# A nanobody against an archaeal helix-turn-helix protein

A proline sits exposed on a helix of our target, an archaeal HTH cro/C1-type domain-containing protein, among hydrophobic side chains bordered by lysines and arginines.

Here is the target: MQMLCEKLAKFSIPAVRIAVSDTLYGNYKFSQETIASKLGVAQPAVYKYLRGKYSERVSMVTNFIKSNGIHEPIAKAIISGSDTLKVQEMIERLASSRKVSAYCNSLIKSGK

And the starting nanobody: EVQLVESGGGLVQAGGSLRLSCVASGISERSYMLAWYRQPPGNERDWVATIFGDSAYYADSVKGRFTVSRDNAKNTLYLQMNSLEPEDTATYYCWDMGDLIWGQGTLVTVSS

Predicted structure:
């Protein structure tokens, strides 16, 4: 219960945001200000996402997300004009999905 | 065990229409976030459309011609394809993003 909420706040939600941010910045040339607005986060958070300023555990979850393409439909929804509240719902839903949650749990059990 | 089964592909002349279906054969996260992708011959898989709740998003190349919809009672995602062009020739896949499950694909061939 408490660990699941902590996982979402610490690992899964930032990991999805990072993967989406990398795509919008690198592939679609969005500014950091625009990314922050679309994600509904502060600009300093986007700066940290793009500079790799996050823990190894967050990095591992981010790589899981990227290697499975989980972030791509969210990035495409943003490009298609989805509003910030809908984007936040997508991120939260994917961060708590069965497969992402299972991966996060496996990292915690292995001491990573 | 959850599986996705696409159907409705076939040969059609340019300007024609097809409707693809994607049926879930087990229990999945009830079509909360599903996507259509396509893989043209000799190319990588490309995003076509996403459905998220009651919202739909489309690649620029298919906007106005393709419509995604779903029937939750039947666990079925649809892709209505109108005004088909030879460039739409591809194997079409549906993807359940929560369970990371792809269907087997259904081939669409558009002749000129």
């Amino acid at each position: 219960m408490q660990m699941l909420c902590e996982k979402l706040a610490k690992f899964s939600i930032p990991a999805v945001r990072i993967a989406v941010s990398d795509t919008l910045y690198g592939n679609y040339k969005f500014s950091q200000e625009t990314i922050a607005s679309k994600l509904g986060v502060a600009q300093p958070a986007v700066y940290k996402y793009l500079r790799g300023k996050y823990s190894e555990r967050v990095s591992m979850v981010t790589n899981f997300i990227k290697s499975n393409g989980i972030h791509e439909p969210i990035a495409k929804a943003i490009i298609s004009g989805s509003d910030t509240l809908k984007v936040q719902e997508m991120i939260e839903r994917l961060a708590s999905s069965r497969k992402v949650s299972a991966y996060c749990n496996s990292l915690i059990k292995s001491g990573k | 065990e959850v599986q996705l089964v696409e159907s409705g592909g076939g040969l059609v002349q340019a300007g024609g229409s097809l409707r693809l279906s994607c049926v879930a054969s087990g229990i999945s996260e009830r079509s909360y976030m599903l996507a259509w992708y396509r893989q043209p011959p000799g190319n990588e898989r490309d995003w076509v459309a996403t459905i998220f709740g009651d919202s739909a998003y489309y690649a620029d190349s298919v906007k106005g011609r393709f419509t995604v919809s779903r029937d939750n009672a039947k666990n079925t995602l649809y892709l209505q394809m109108n005004s088909l062009e030879p460039e739409d020739t591809a194997t079409y896949y549906c993807w359940d993003m929560g369970d990371l499950i792809w269907g087997q694909g259904t081939l669409v061939t558009v002749s000129s």

That proline is P73, with both chains numbered sequentially rather than by an antibody scheme. Every structure here is predicted, and every verdict on binding is computed from those structures, not measured. Each variant is built on the running best and compared with it.

## CDR2 and the surface around target M90

We begin with Y32D and F52V. The binder's Y32 rests on target R93, and its F52 on target K86, E89 and M90. The calculation has no real preference, so we keep the starting design. D32 forms a salt bridge with R93, while V52 touches M90 and R93; a gain and a loss may cancel.

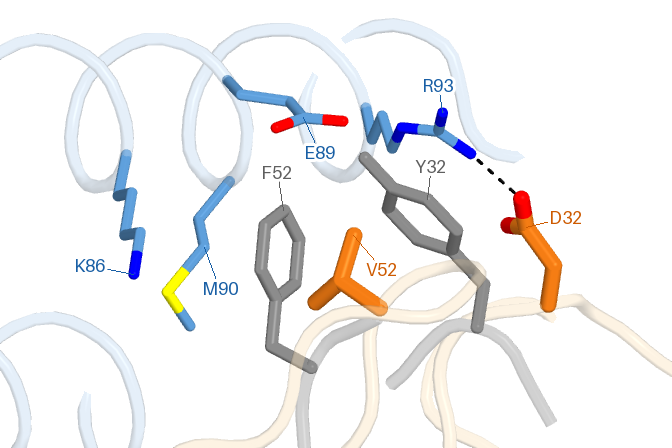
F52V and Y32D near target K86, E89, M90 and R93, with old side chains gray, new ones orange and target residues blue. Each close-up shows one of several predicted models, with close polar atoms joined by dashes; the discussion ignores those that don't recur across predictions.

Next, Y57D replaces a tyrosine that lies against target A77, S82 and M90 and hydrogen-bonds to S82. The predicted effect is positive, and this becomes the running best. The aspartate keeps that hydrogen bond and pairs with target K86, which binder S55 now also hydrogen-bonds to. Charge complementarity probably helps in this setting.

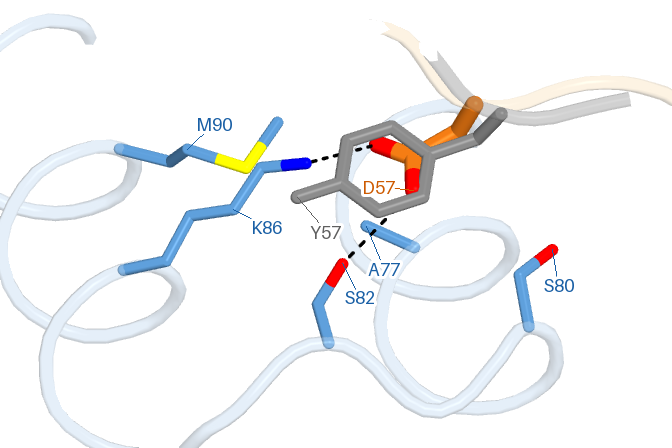
Y57D with target A77, S80, S82, K86 and M90.

Now take F52Y with L100R. F52 currently covers target E89, M90 and R93, while L100, in CDR3, nestles among target F64, N68, I70 and K99. The calculation strongly disfavors the pair. No reliable pose emerges, though a positive charge beside a lysine and hydrophobic residues is a plausible liability.

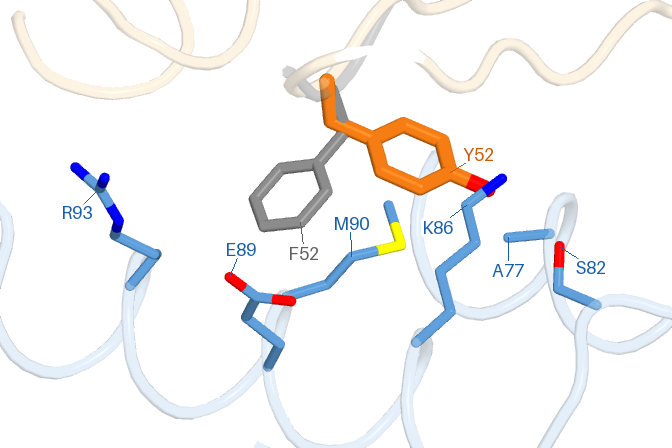
F52Y, laid onto the earlier pose, near target K86, E89, M90 and R93.

F52Y returns with Y32S, which removes the ring lying on target R93. The predicted effect is sharply negative, again without a dependable pose. Suspicion falls on the shared tyrosine, whose hydroxyl may not fit, but it is never tested alone.

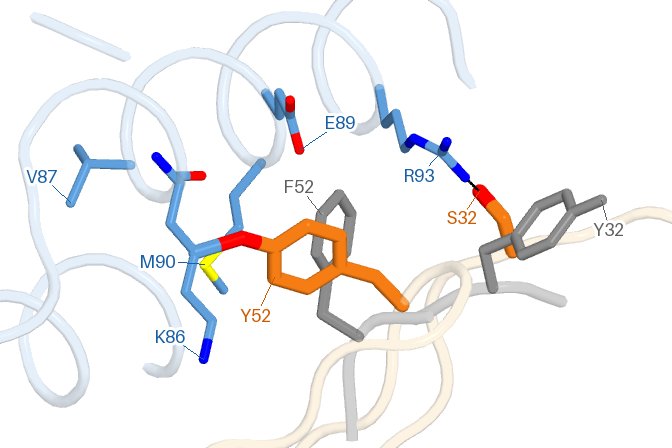
F52Y and Y32S with target K86, E89, M90 and R93.

The next variant combines Y32S, D57Y and G98E. Y32 touches target R93, D57 engages target S82 and K86, and G98 makes a backbone hydrogen bond with target K99. This is disfavored by the calculation. S32 hydrogen-bonds to R93 and E98 pairs with target R98, but Y57 lacks the aspartate's polar links, and binder W95 leaves target G69 and P73. Those losses may outweigh the gains.

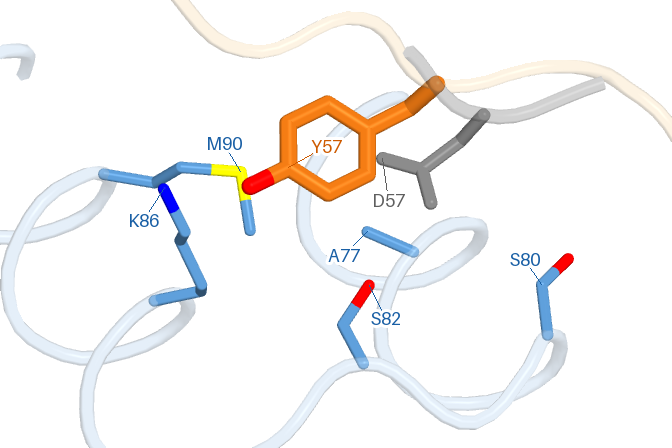
D57Y with target A77, S80, S82, K86 and M90.

## Target P73, the F64 pocket and their surroundings

Consider T50I, G98R and L100F. T50 touches target P73, G98 bonds to the target backbone, and L100 fills the pocket by target F64. The prediction is strongly negative. With no trustworthy pose, we can only suspect excess bulk, or repulsion from target R98 and K99.

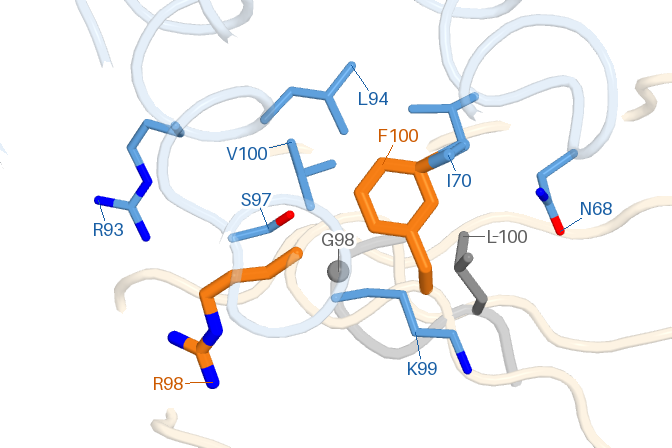
L100F and G98R near target N68, I70, R93, L94 and K99.

T50S, D57Q and L100D alter the P73 contact, the K86 salt bridge and the same pocket. The calculation heavily disfavors them. The binder shifts: S50 stays on target P73, Q57 moves to P73 and K76, and D100 holds only K99, through a salt bridge. Ion pairing seems a poor substitute for hydrophobic packing here.

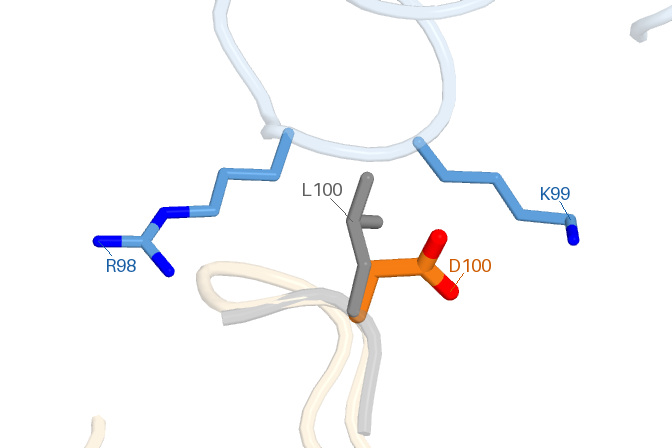
L100D with target R98 and K99, the old binder laid onto the new pose.

With Y32V, F52I and S55N, we change the residues against target R93 and M90, and the serine bonded to target K86. The predicted effect is negative. V32 only grazes R93, I52 keeps M90 and R93 but loses E89, and N55 hydrogen-bonds to E89 instead. Binder L100 also slips off target F64, so looser packing may be responsible.

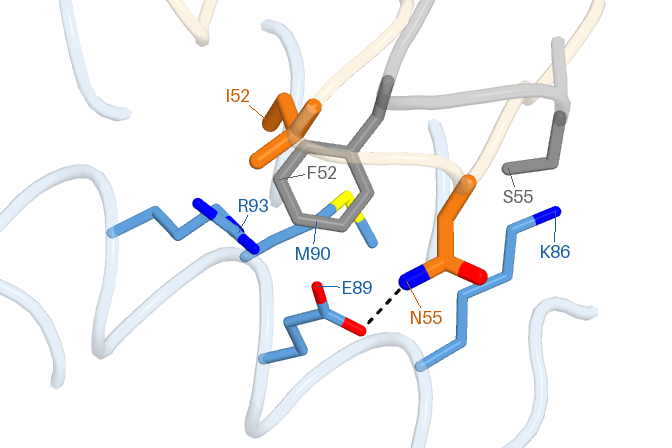
F52I and S55N with target K86, E89, M90 and R93.

E29V changes a CDR1 residue with no lasting target contact. The calculation disfavors it. Valine makes no such contact either, and although binder W95 loses target G69, the contacts don't really explain the result.

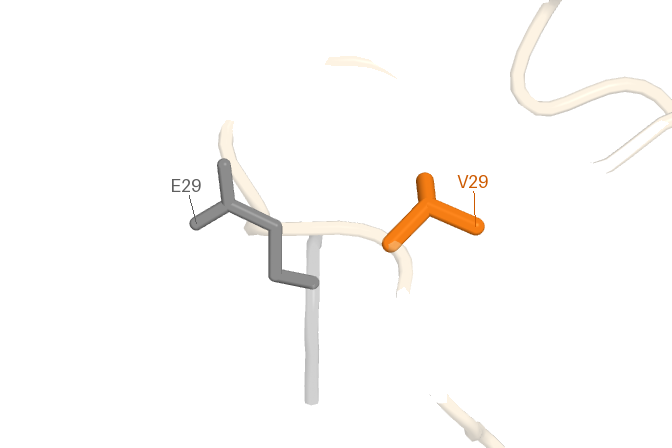
E29V, with no target residue close enough to draw.

Then come R30V, at another position without a stable contact, and L100M, in the F64 pocket. The predicted effect is neutral, and the running best stands. V30 stays unengaged, while M100 touches target F64, N68, I70 and K99 just as leucine does. A flexible hydrophobic chain apparently serves equally well.

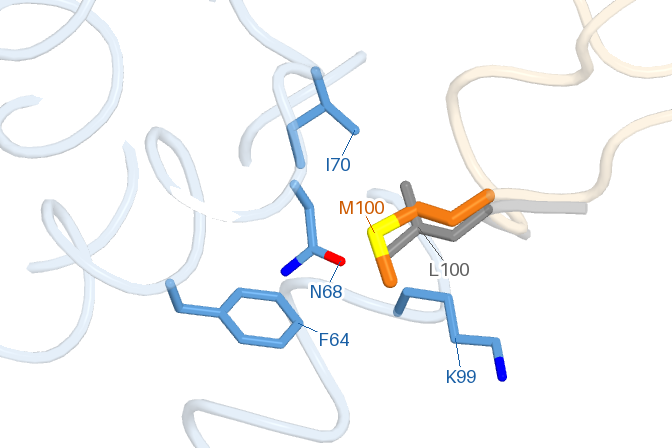
L100M with target F64, N68, I70 and K99.

Now F52L, Y58E and G98S: F52 covers target M90 and its neighbors, Y58 brushes target S80, and G98 bonds to target K99. This variant is strongly disfavored. L52 loses M90, E58 finds no steady partner, and S98 lacks the backbone bond. Binder L100 loses target F64 too, suggesting that both hydrophobic patches suffer.

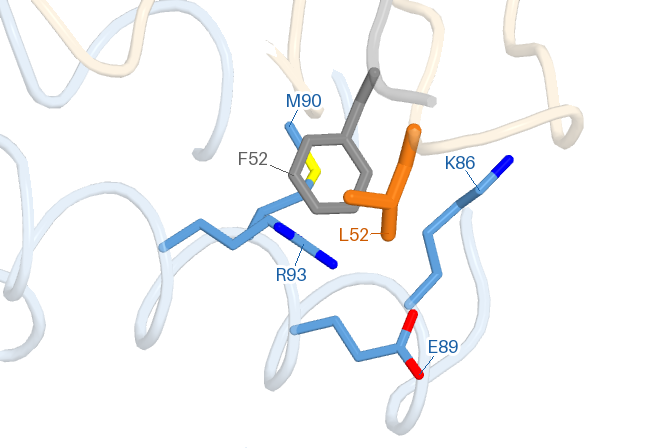
F52L with target K86, E89, M90 and R93.

In R30V, Y32R and W95H, R30 is unengaged, Y32 lies on target R93, and W95 spans target G69, I70 and P73. The predicted effect is large and negative. No convincing pose is found. Arginine facing arginine could be to blame, as could shrinking the broad tryptophan ring.

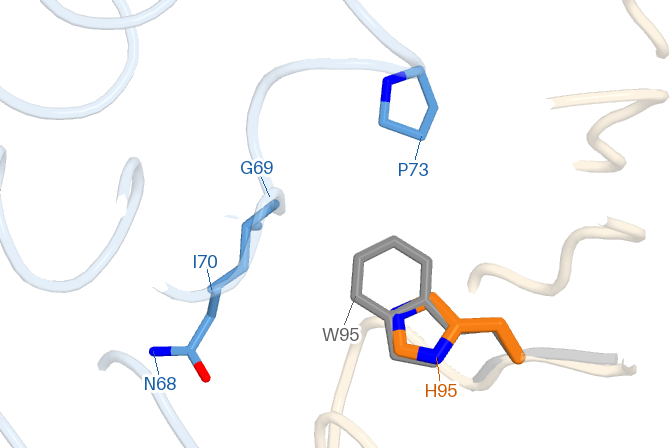
W95H, laid onto the earlier pose, with target N68, G69, I70 and P73.

## CDR3 and the neighboring loops

G98I and L100V replace the backbone-bonded glycine and the pocket leucine. The calculation comes down firmly against them. I98 touches target S97 but loses the bond to K99, and V100 no longer reaches target F64. Valine may be too short, and a branched residue may strain the loop at 98.

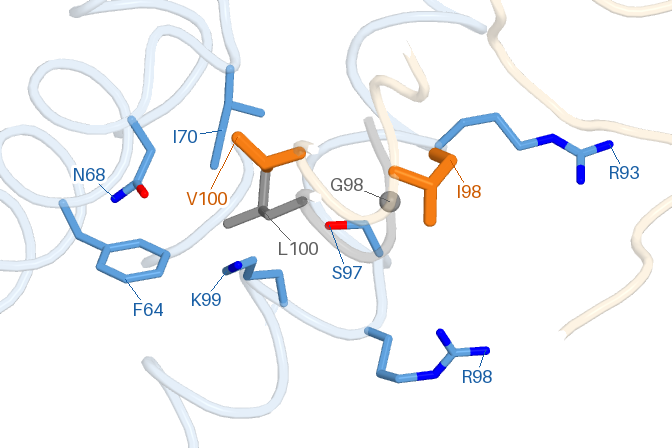
L100V and G98I near target F64, I70, S97, R98 and K99.

Next are A56T and M97V. A56 skims target K86, and M97 at this stage rests on target P73. The calculation favors the pair, giving a new running best. T56 remains peripheral, whereas V97 contacts target I70, P73 and L94. The compact valine's fit is the likelier explanation, though neither mutation is tested separately.

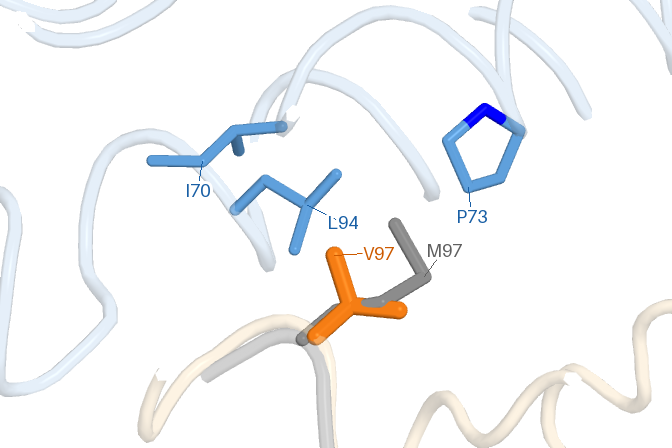
M97V with target I70, P73 and L94.

Now Y32A, D99N and L100I. Y32 lies on target R93, D99 forms a salt bridge with target R98, and L100 occupies its pocket. The predicted effect is positive, so all three carry forward. A32 still touches R93 and I100 keeps leucine's partners, but the salt bridge and binder G98's backbone bond disappear. Binder M33 and V97 leave target L94, while M33 gains target I74 and W95 gains target I70. This repacking may compensate, but no single mutation can take credit.

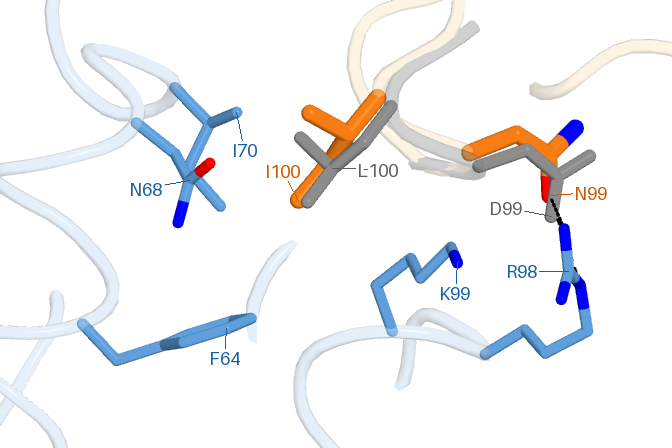
L100I and D99N with target F64, N68, I70, R98 and K99.

From here we try A32Y, D57F and G98E. A32 touches target R93, D57 contacts target A77 and S82 but no longer pairs with K86, and G98 only skims the target. The calculation is indifferent, so nothing is kept. Y32 rests on R93, E98 forms a salt bridge with it, and F57 covers A77, S82 and M90. Binder M33 loses target P73 and I74, perhaps offsetting those gains.

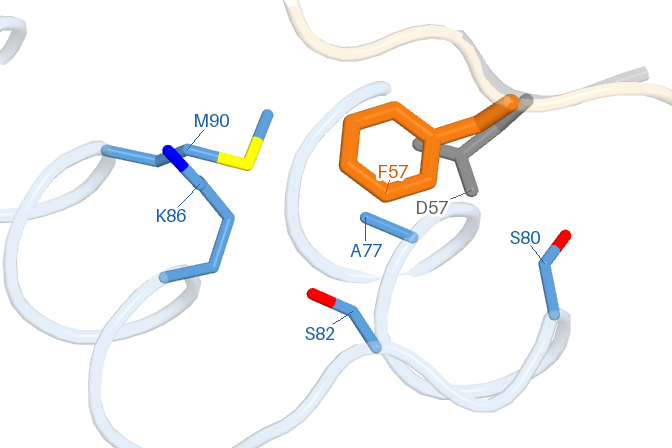
D57F with target A77, S80, S82, K86 and M90.

V97M and N99Y replace a valine on target I70 and P73 and an asparagine brushing target R98 and K99. They are strongly disfavored by the calculation, which gives no credible pose. Methionine is accommodated in earlier designs, so the bulky tyrosine is the likelier problem, although its surroundings have changed.

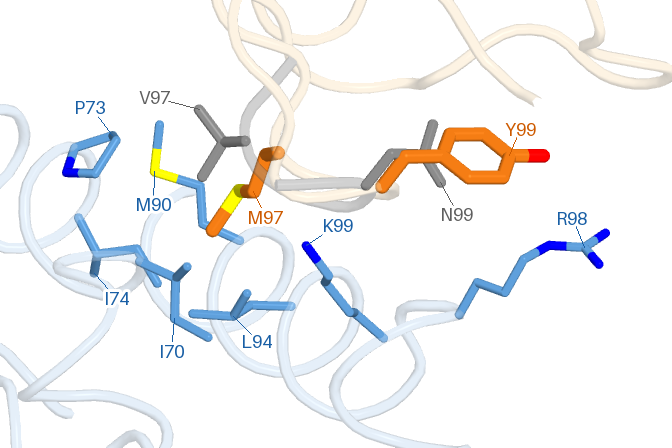
V97M and N99Y near target I70, P73, L94, R98 and K99.

D57Y alone replaces the aspartate that touches target A77 and hydrogen-bonds to S82. The predicted effect is negligible, and the running best stays. Tyrosine keeps the bond and spreads across A77, S80, S82 and M90. Aspartate's earlier advantage may have depended on the K86 salt bridge, absent in this background.

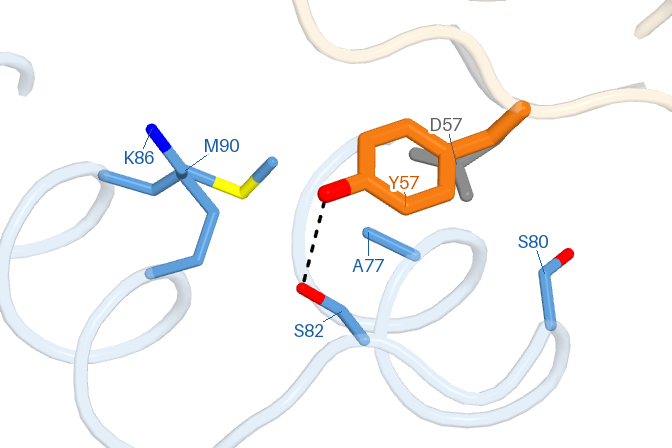
D57Y with target A77, S80, S82, K86 and M90.

## The whole interface

The overall best carries Y32A, A56T, Y57D, M97V, D99N and L100I. The calculation favors it by a wide margin over the start, and its predicted interface is confident.

Its sequence is: EVQLVESGGGLVQAGGSLRLSCVASGISERSAMLAWYRQPPGNERDWVATIFGDSTDYADSVKGRFTVSRDNAKNTLYLQMNSLEPEDTATYYCWDVGNIIWGQGTLVTVSS

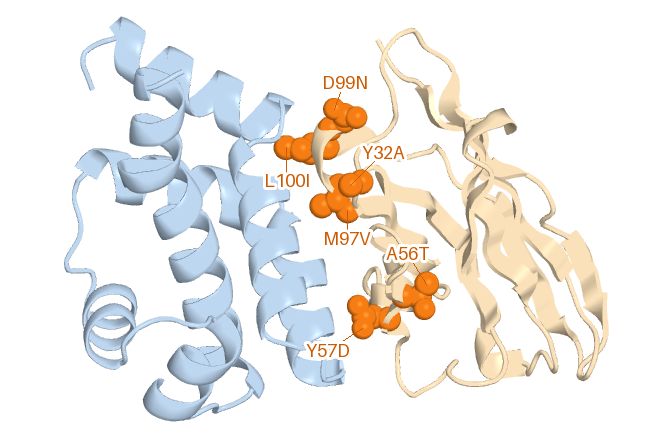
The final complex, with the target pale blue, the binder pale orange and side chains that differ from the start as orange spheres.

So what does this target want? The predictions favor a hydrophobic center, with binder W95 and a compact V97 over target I70 and P73, supported by M33 and T50. On one side, they favor phenylalanine at binder 52, covering target M90. On the other, they favor isoleucine, leucine or methionine at binder 100, reaching target F64.

The edges look more forgiving. Binder 57 can hydrogen-bond to target S82 as aspartate or tyrosine, with aspartate preferred when it also reaches K86. Alanine suffices at binder 32, and position 99 needs no charge.

The predictions argue against tyrosine at binder 52, against charged, aromatic or shorter side chains at 100, and against adding arginine near this basic surface; glycine remains the safest choice at 98. Those warnings come from combined mutations, so they are tentative. Across the series, a new salt bridge alone does not assure a better prediction, and the favored designs preserve the hydrophobic packing.